Thioredoxin sets a binder a mixed chemical problem. Around its active-site cysteines, a tryptophan, prolines and valines offer greasy surface, while the neighboring loops expose polar backbone. A binder has to cover the first without stranding the second, since a backbone group stripped of water needs a new hydrogen-bond partner.

The thioredoxin target: MENLQAILQSATPVLIDCFATWCGPCKMVPPILKEVKDKFGESLRIIKIDIDRNQQLSAQWQISSVPTLLLFREGRLLWRQSGVVPAHQLIPLLQQQLS

The starting binder, a nanobody: QWQLVESGGGLVQAGGSLRLSCTASGRIPRDLVTGWYRQTAGNEREWVAFILRNGKTIYADSVKGRFTISRDNAKNTVYLQMNSLKPEDTAVYYCARWVYVPVTNSLRRYWGQGTPVTVSS

The two are predicted to dock like this:
């Protein structure tokens, strides 16, 4: 895994998709994130984290639901939300947090 | 309201066996995934084994071949049969249930209270 701490500290915001491989609803998130990436381009970095392969991070972030999205910038958690959020709702939420 | 109650923990010699039980009591929502986690002193909880609604089982590498998860739907109980126990299996074992939440289209985890297991050498 790339040095996640350095990524989270960067000026480029990072959207993290916390998922599990056995999670049905989680399968709906990748197409949504493609729409998000198409909108934001290089102004937003997107990373997927499997909570079963990253149990220490999952505990640190207190992940109790999947999927869960986390938005970081400059080491600071700006926003989090559990569940599947359609792109038409997610994109404005992210724009608001990054404004 | 419902809750998860674990039982079956205790002290056992290395090489021995224990069977843990996790029973949901009260009004019972349908879960999609039930599983076992464990926590050793100074560490975070780690998953051990899951059983999905369709009966598929998934195991952590450290317990494959030694632990077996199973379900009795009539008793609303999930079991963890632990064989060939090692001192490193010493932990508090927690039952967890991942329940579908329709409004958010997510799976949410609910914990039991934990049952201690000590494996002496």
């Amino acid at each position: 895994m790339e040095n996640l701490q350095a990524i989270l500290q960067s000026a480029t915001p990072v959207l993290i998709d916390c998922f599990a491989t056995w999670c049905g609803p989680c399968k709906m998130v990748p197409p949504i994130l493609k729409e998000v990436k198409d909108k934001f381009g290089e102004s937003l970095r997107i990373i997927k984290i499997d909570i079963d392969r990253n149990q220490q991070l999952s505990a640190q972030w207190q992940i109790s639901s999947v999927p869960t999205l986390l938005l970081f910038r400059e080491g600071r958690l700006l926003w989090r939300q559990s569940g599947v959020v359609p792109a038409h709702q997610l994109i404005p939420l992210l724009q608001q947090q990054l404004s | 309201q419902w809750q998860l109650v674990e039982s079956g923990g205790g002290l056992v010699q290395a090489g021995g066996s224990l069977r843990l039980s996790c029973t949901a009591s009260g009004r019972i929502p349908r879960d999609l995934v039930t599983g076992w986690y464990r926590q050793t002193a100074g560490n975070e909880r780690e998953w051990v084994a899951f059983i999905l609604r369709n009966g598929k089982t998934i195991y952590a590498d450290s317990v494959k071949g030694r632990f077996t998860i199973s379900r009795d739907n009539a008793k609303n109980t999930v079991y963890l049969q632990m064989n060939s126990l090692k001192p490193e299996d010493t932990a508090v074992y927690y039952c967890a249930r991942w329940v579908y939440v329709p409004v958010t289209n997510s799976l949410r985890r609910y914990w039991g209270q934990g049952t201690p297991v000590t494996v002496s050498s």

All structures here are computed, and every verdict on binding is a prediction drawn from those models rather than a measurement. Residues are numbered sequentially along each chain, not by an antibody scheme. Mutations are always in the nanobody, whose binding loops are CDR1, CDR2 and CDR3. Each mutant is built from, and compared with, the parent sequence, meaning the best design so far.

## Mutant 1: L107F

L107 in CDR3 rests against target W22 and C23 and shares a backbone hydrogen bond with target V66. What does phenylalanine do here?

Prediction: Affinity falls. F107 keeps the hydrogen bond and the W22 contact but trades target C23 for P25, and binder W47 loses its hydrogen bond to target Q55. The larger ring may shift how the nanobody sits.

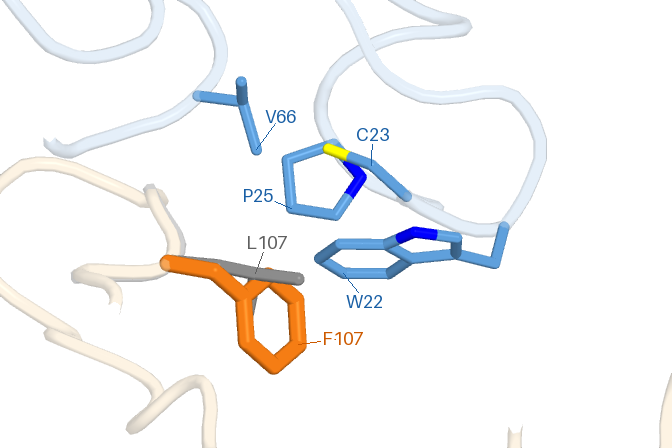
L107F, with the old side chain in gray, the new one in orange, and target W22, C23, P25 and V66 in blue. The close-ups each come from a single predicted structure, whose polar contacts are dashed; the text counts only contacts that most of the models share.

## Mutant 2: T104A and N105T

In CDR3, T104 pairs its backbone with that of target V84, while N105 touches target P25 and V84. How do alanine and threonine compare?

Prediction: The modelled interaction is about as strong as before, and the parent sequence stays. A104 keeps the backbone bond, which needs no particular side chain. T105 exchanges target P25 for M28 and adds a backbone bond to V84, with no evident net benefit.

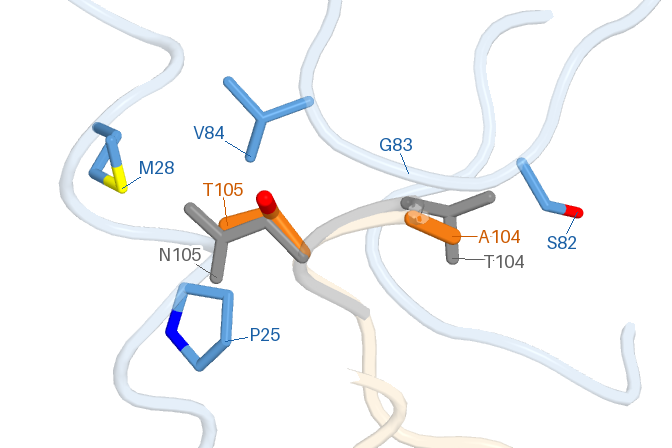
T104A and N105T beside target P25, M28 and V84.

## Mutant 3: R108Y and R109S

Further along CDR3, R108 grazes target S64 and S65, and R109 hydrogen-bonds to the backbone of target I63 and S64. What if they become tyrosine and serine?

Prediction: This mutant is expected to bind far worse. The model cannot place it reliably, so its contacts are unknown. Losing the bond from the R109 side chain to target I63 may contribute, but the two mutations cannot be separated.

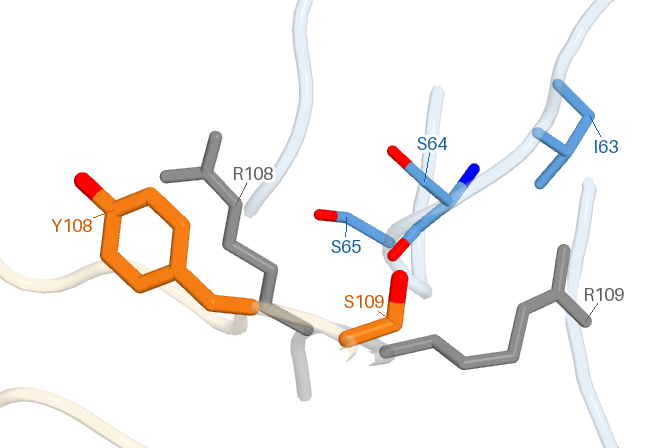
R108Y and R109S, laid onto the parent's pose, near target I63, S64 and S65.

## Mutant 4: I58L and V103A

I58 in CDR2 lies against target W22, whereas V103 in CDR3 has no lasting target contact. What follows from leucine at the first and alanine at the second?

Prediction: Affinity rises, and both mutations enter the parent sequence. L58 still meets W22, and A103 stays off the target. Moving the branch point outward may fit the tryptophan better, though the contacts do not reveal which mutation is responsible.

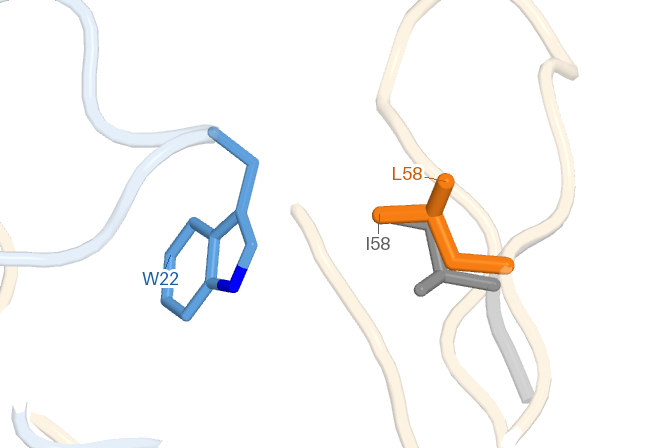
I58L next to target W22.

## Mutant 5: W98N and T104F

W98 in CDR3 spans target W22, I51, S64, S65 and V66, and T104 bonds through its backbone to target V84. What happens when the first shrinks and the second grows?

Prediction: The modelled interaction gets weaker. F104 retains the backbone bond, but N98 reaches only W22. Binder Y37 picks up target D52 and Q55, while binder E44, W47 and L52 each give up a contact. Removing the broad tryptophan ring is the likelier cause.

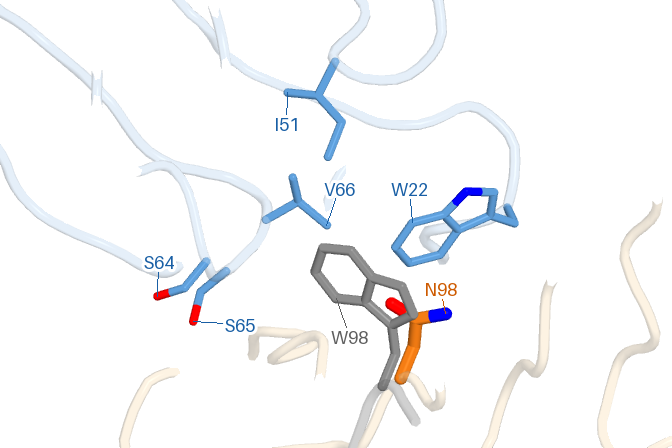
W98N among target W22, I51, S64, S65 and V66.

## Mutant 6: F50A

In the current parent sequence, F50 of CDR2 presses against target W22 and D52. What is the effect of trimming it to alanine?

Prediction: The mutation is expected to reduce affinity sharply. A50 has no stable contact with the target. A methyl group probably leaves a gap where the phenyl ring sheltered W22 from water.

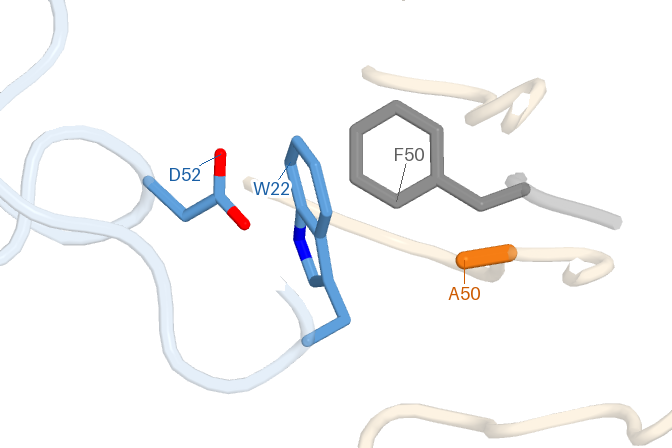
F50A with target W22 and D52.

## Mutant 7: L52H and L107Y

L52 in CDR2 and L107 in CDR3 both touch target W22, and L107 also meets target C23 and V66. How do polar aromatic rings fare in their places?

Prediction: The computed effect is strongly negative. Both new residues keep those contacts and Y107 adds target P25, yet binder E44 leaves target A59 and binder W47 loses its bond to target Q55. Extra bulk at 107 may again displace the framework, and histidine may suit the greasy patch less well.

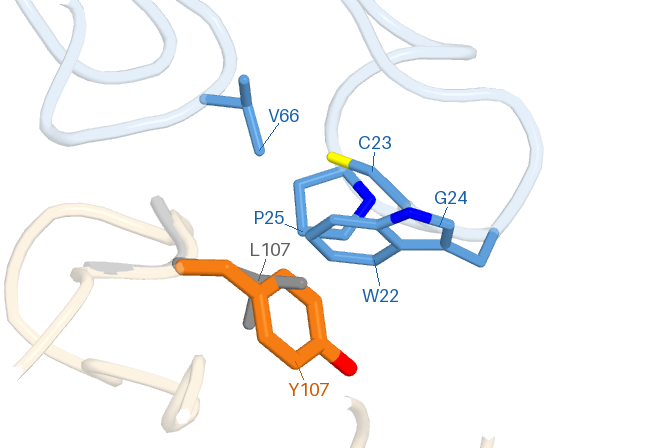
L107Y against target W22, C23, G24, P25 and V66.

## Mutant 8: R108H and R109K

Binder R108 brushes target S64 and S65, while R109 bonds to the backbone of target I63 and S64. What do histidine and lysine make of these positions?

Prediction: The mutant is predicted to bind worse. H108 settles against S65, and K109 touches S64 and keeps that backbone bond. The bond to I63 disappears, however, as does a contact between binder E44 and target Q56. Lysine preserves the charge but perhaps lacks arginine's reach and hydrogen-bonding geometry.

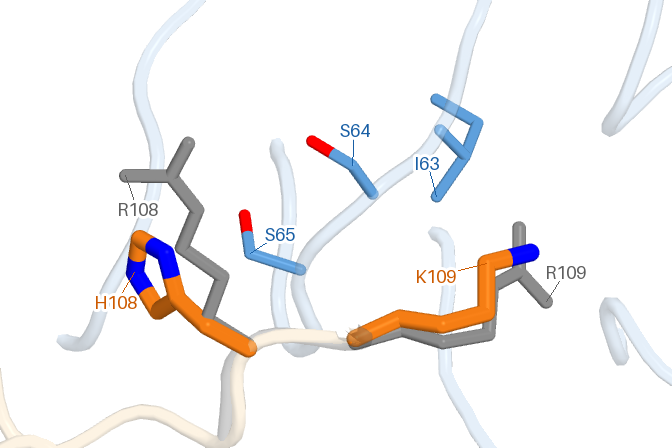
R108H and R109K alongside target I63, S64 and S65.

## Mutant 9: L58Q and R108L

Binder L58 sits on target W22, and R108 only skims target S64 and S65. What if the first turns polar and the second hydrophobic?

Prediction: Computed affinity falls. Q58 leaves W22 and makes only glancing contact with target T21, while L108 and R109 both lean on target S64. That added packing apparently does not repay the lost cover on the tryptophan.

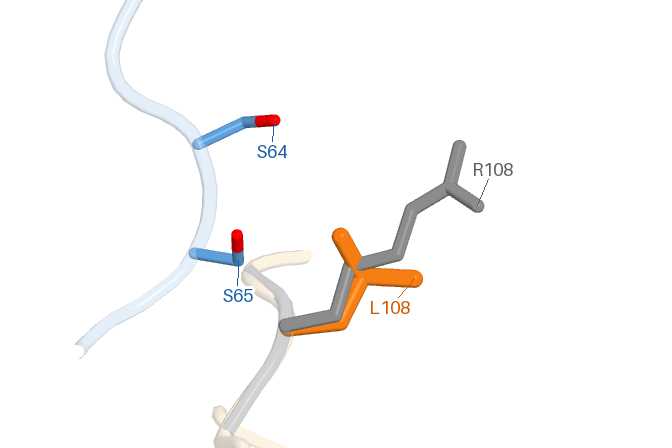
R108L near target S64 and S65.

## Mutant 10: V33Y and T104V

V33 in CDR1 contacts target W22, and T104 in CDR3 holds the backbone of target V84. How does the interface respond to tyrosine and valine?

Prediction: The modelled interaction gets much weaker. Y33 stays on W22 and even hydrogen-bonds to its backbone, and V104 keeps the V84 bond. But binder E44 parts from target A59, and binder F50 from target D52. Tyrosine may be too large here, disturbing more than its new bond is worth.

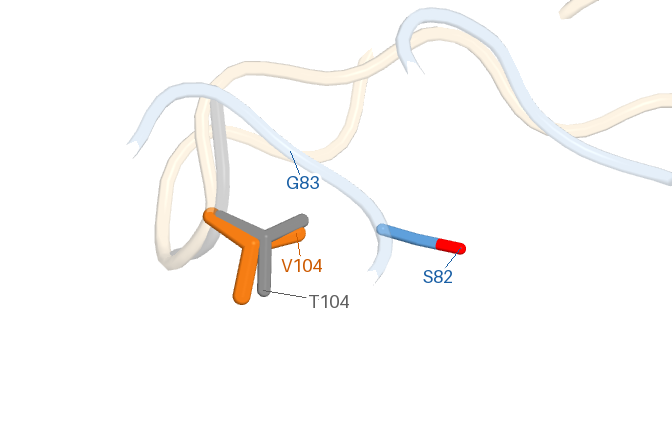
T104V with target S82 and G83.

## Mutant 11: L58S

L58 is one of the CDR2 side chains around target W22. What does a small, polar serine do there?

Prediction: The effect on modelled binding is negative. S58 no longer holds any target residue. As nothing else is mutated, this supports the idea that position 58 contributes by laying hydrocarbon against the tryptophan.

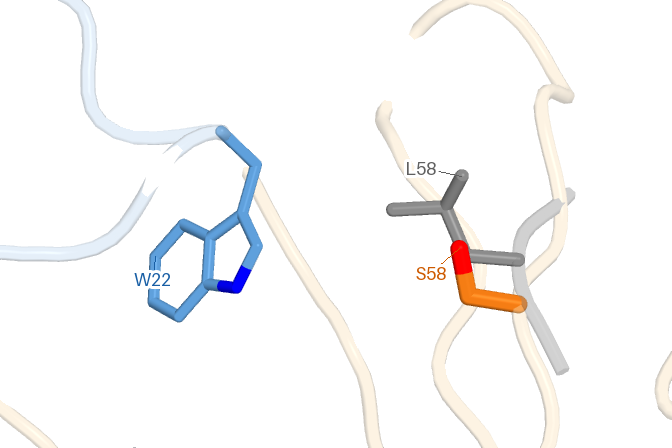
L58S beside target W22.

## Mutant 12: D31V

D31 in CDR1 makes no consistent contact with the target. Does exchanging its negative charge for a small hydrophobic group matter?

Prediction: The mutation is expected to enhance affinity, and it joins the parent sequence. V31 does not engage the target either, so direct contacts offer no explanation. An effect on loop shape or charge is possible.

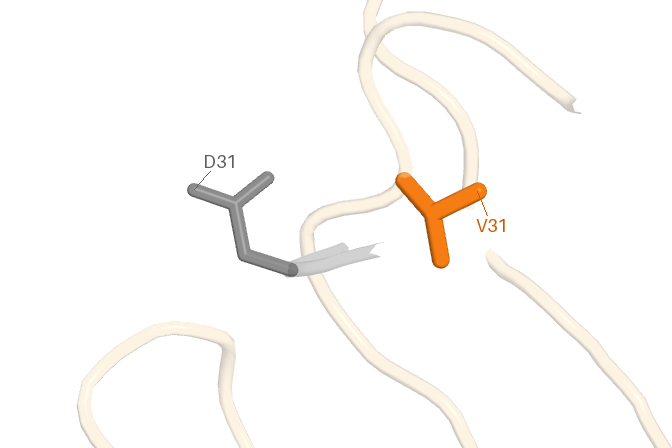
D31V, with the old binder laid onto the new pose and no target residue close enough to draw.

## Mutant 13: F50A

With V31 in place, binder F50 still lies against target W22 and D52. How does alanine fare in this background?

Prediction: Once again, computed affinity falls steeply. A50 loses touch with the target, binder W47 loses hydrogen bonds to target D52 and Q55, and binder E44 leaves target A59, although binder Y37 gains Q55. The same result in two backgrounds suggests that the phenyl ring is a central support.

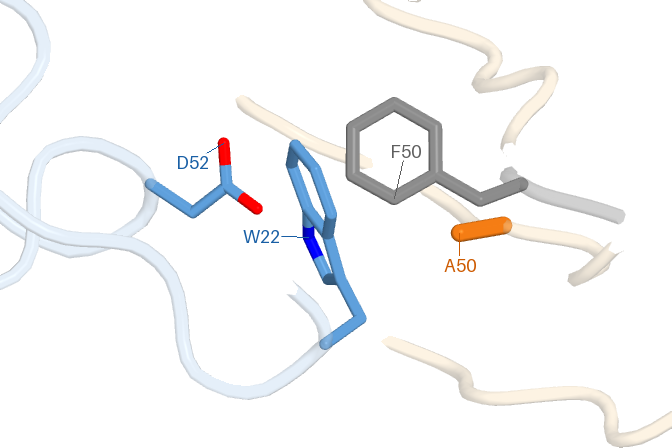
F50A in the V31 background, with target W22 and D52.

## Mutant 14: Y100V

Y100 in CDR3 rests on target P25. What happens with valine in its place?

Prediction: The mutant is expected to bind much worse. V100 makes no lasting target contact, and binder W47 stops packing against target D52. Aromatic faces pair well with proline rings, and valine is probably too short to substitute.

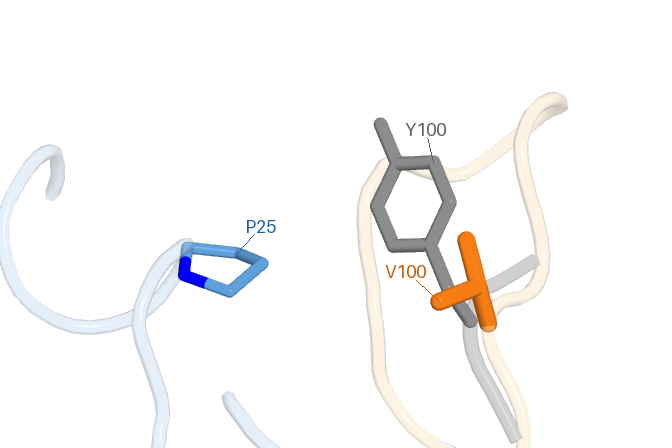
Y100V next to target P25.

## Mutant 15: N105K

N105 in CDR3 touches target P25 and V84. What does a longer, positively charged lysine bring?

Prediction: Modelled affinity is essentially unchanged, so the parent sequence keeps N105. Like threonine earlier, K105 holds V84 and swaps target P25 for M28. The position seems to have more than one comparable way to sit.

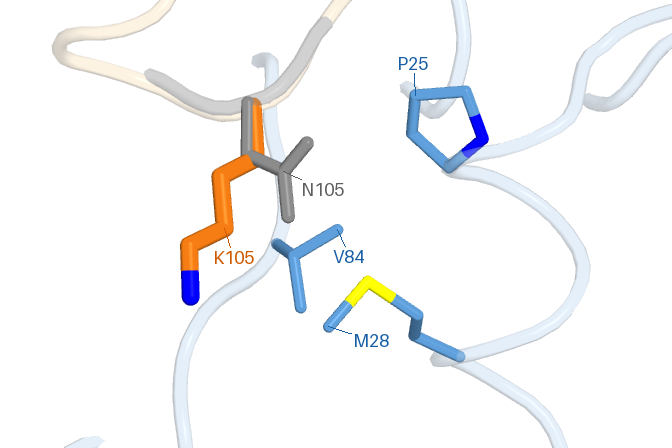
N105K among target P25, M28 and V84.

## Mutant 16: P29L and N54D

Neither P29 in CDR1 nor N54 in CDR2 has a regular partner on the target. What comes of removing a rigid proline and adding a negative charge?

Prediction: The computed effect is neutral, and neither mutation is carried forward. Both new residues also stay clear of the target, which may be why they are tolerated.

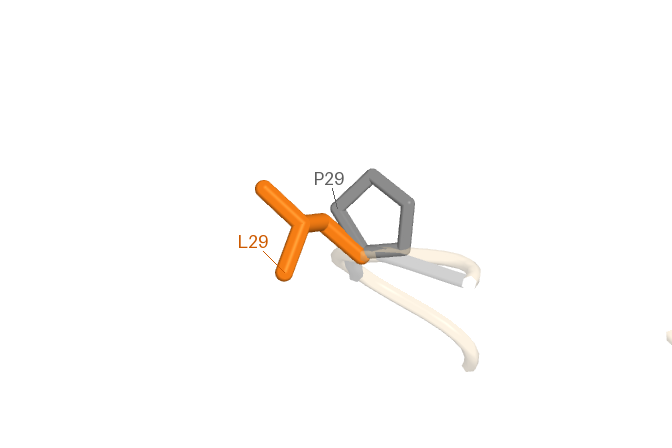
P29L, with no target residue near enough to show.

## Mutant 17: F50M and L107W

Binder F50 contacts target W22 and D52, while L107 touches target W22 and C23 and bonds through its backbone to target S65 and V66. What if 50 loses its ring and 107 gains one?

Prediction: The pair is expected to reduce affinity greatly. M50 keeps only W22, and W107 adds target P25 but drops the S65 bond. The framework contacts change as in mutant 13, including the loss of binder W47's hydrogen bonds. Given the earlier single mutations at these positions, both changes plausibly contribute.

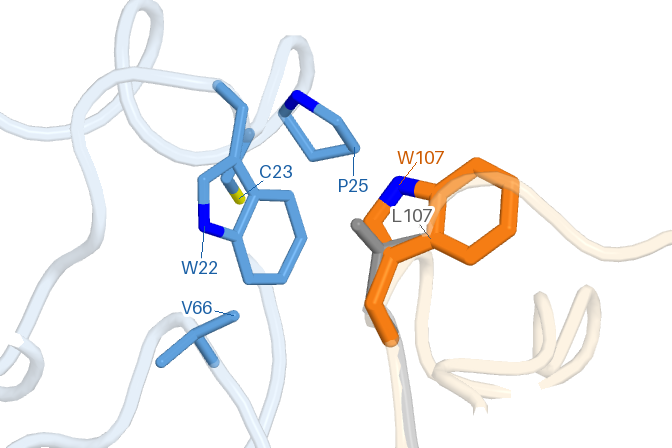
L107W against target W22, C23, P25 and V66.

## Mutant 18: L58I and Y100R

Binder L58 covers target W22, and Y100 covers target P25. How does restoring the original isoleucine work alongside an arginine at 100?

Prediction: The modelled interaction becomes far weaker. Neither new residue keeps a stable target contact, binder W47 lets go of target D52, and binder W98 loses target S64. Mutant 14 points to the missing tyrosine as the main suspect, though I58L may add to the cost.

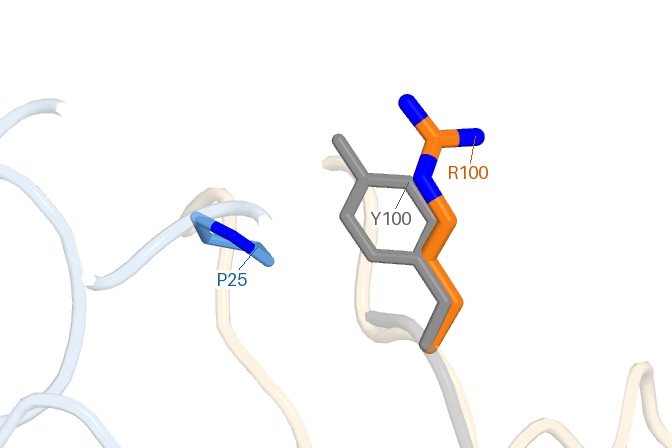
Y100R beside target P25.

## Mutant 19: L32D and T34S

L32 and T34 flank V33 in CDR1, and neither consistently touches the target. What do aspartate and serine do here?

Prediction: This mutant is predicted to bind better and becomes the parent sequence. Neither D32 nor S34 engages the target, and binder F50 even loses its contact with target D52, so the contacts do not explain the gain. The pair might subtly reposition CDR1.

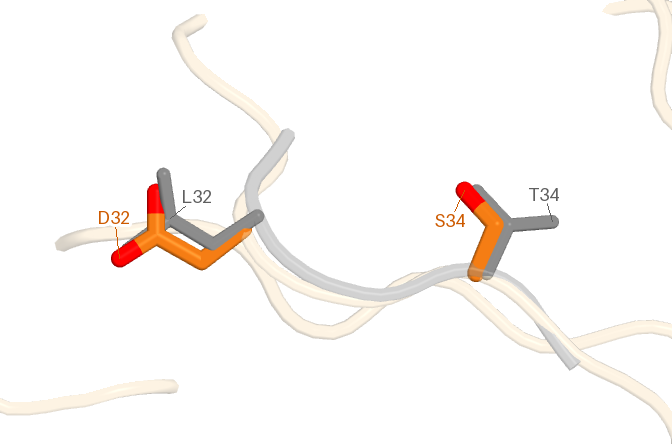
L32D and T34S, with no target residue within drawing range.

## What the predictions favor

The best design overall is mutant 19, which carries D31V, L32D, T34S, I58L and V103A and is predicted to bind far better than the starting nanobody.

Its sequence: QWQLVESGGGLVQAGGSLRLSCTASGRIPRVDVSGWYRQTAGNEREWVAFILRNGKTLYADSVKGRFTISRDNAKNTVYLQMNSLKPEDTAVYYCARWVYVPATNSLRRYWGQGTPVTVSS

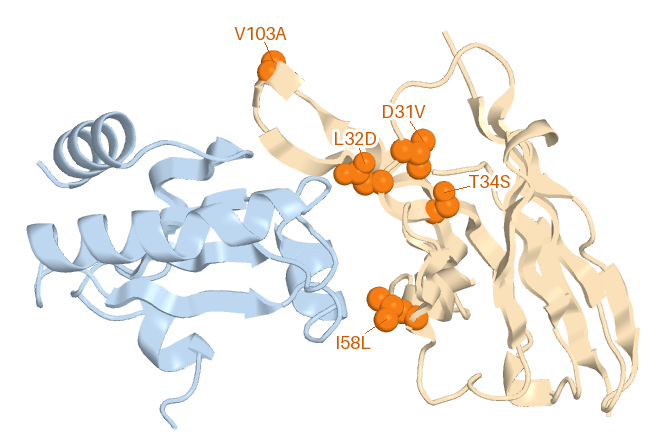
The final complex, with the target in pale blue, the binder in pale orange, and side chains that differ from the start as orange spheres.

The predictions favor a closely fitted hydrophobic collar around target W22, built from binder V33, F50, L52, L58, W98 and L107. They prefer aromatic rings at 50 and 98, a small side chain at 33, and leucine at 52, 58 and 107. Single mutations support this at 50, 58 and 107, while the evidence at 33, 52 and 98 comes only from pairs. Nearby, they favor an aromatic residue at binder position 100 to cover target P25.

The target's exposed backbone is met by CDR3, whose positions 104, 107 and 109 pair with target V84, V66 and S64. Arginine appears best suited to 109, where it also reaches target I63. In the framework, W47 and E44 meet target Q55 and A59, contacts that often vanish when predicted affinity falls.

The changes to avoid, on these models, are shrinking the aromatic anchors, making the collar polar, and putting large rings at 107 or probably 33, even when they add a contact. There is more freedom at 105 and at loop positions off the interface, especially in CDR1, where predicted gains come while the collar and backbone bonds stay in place.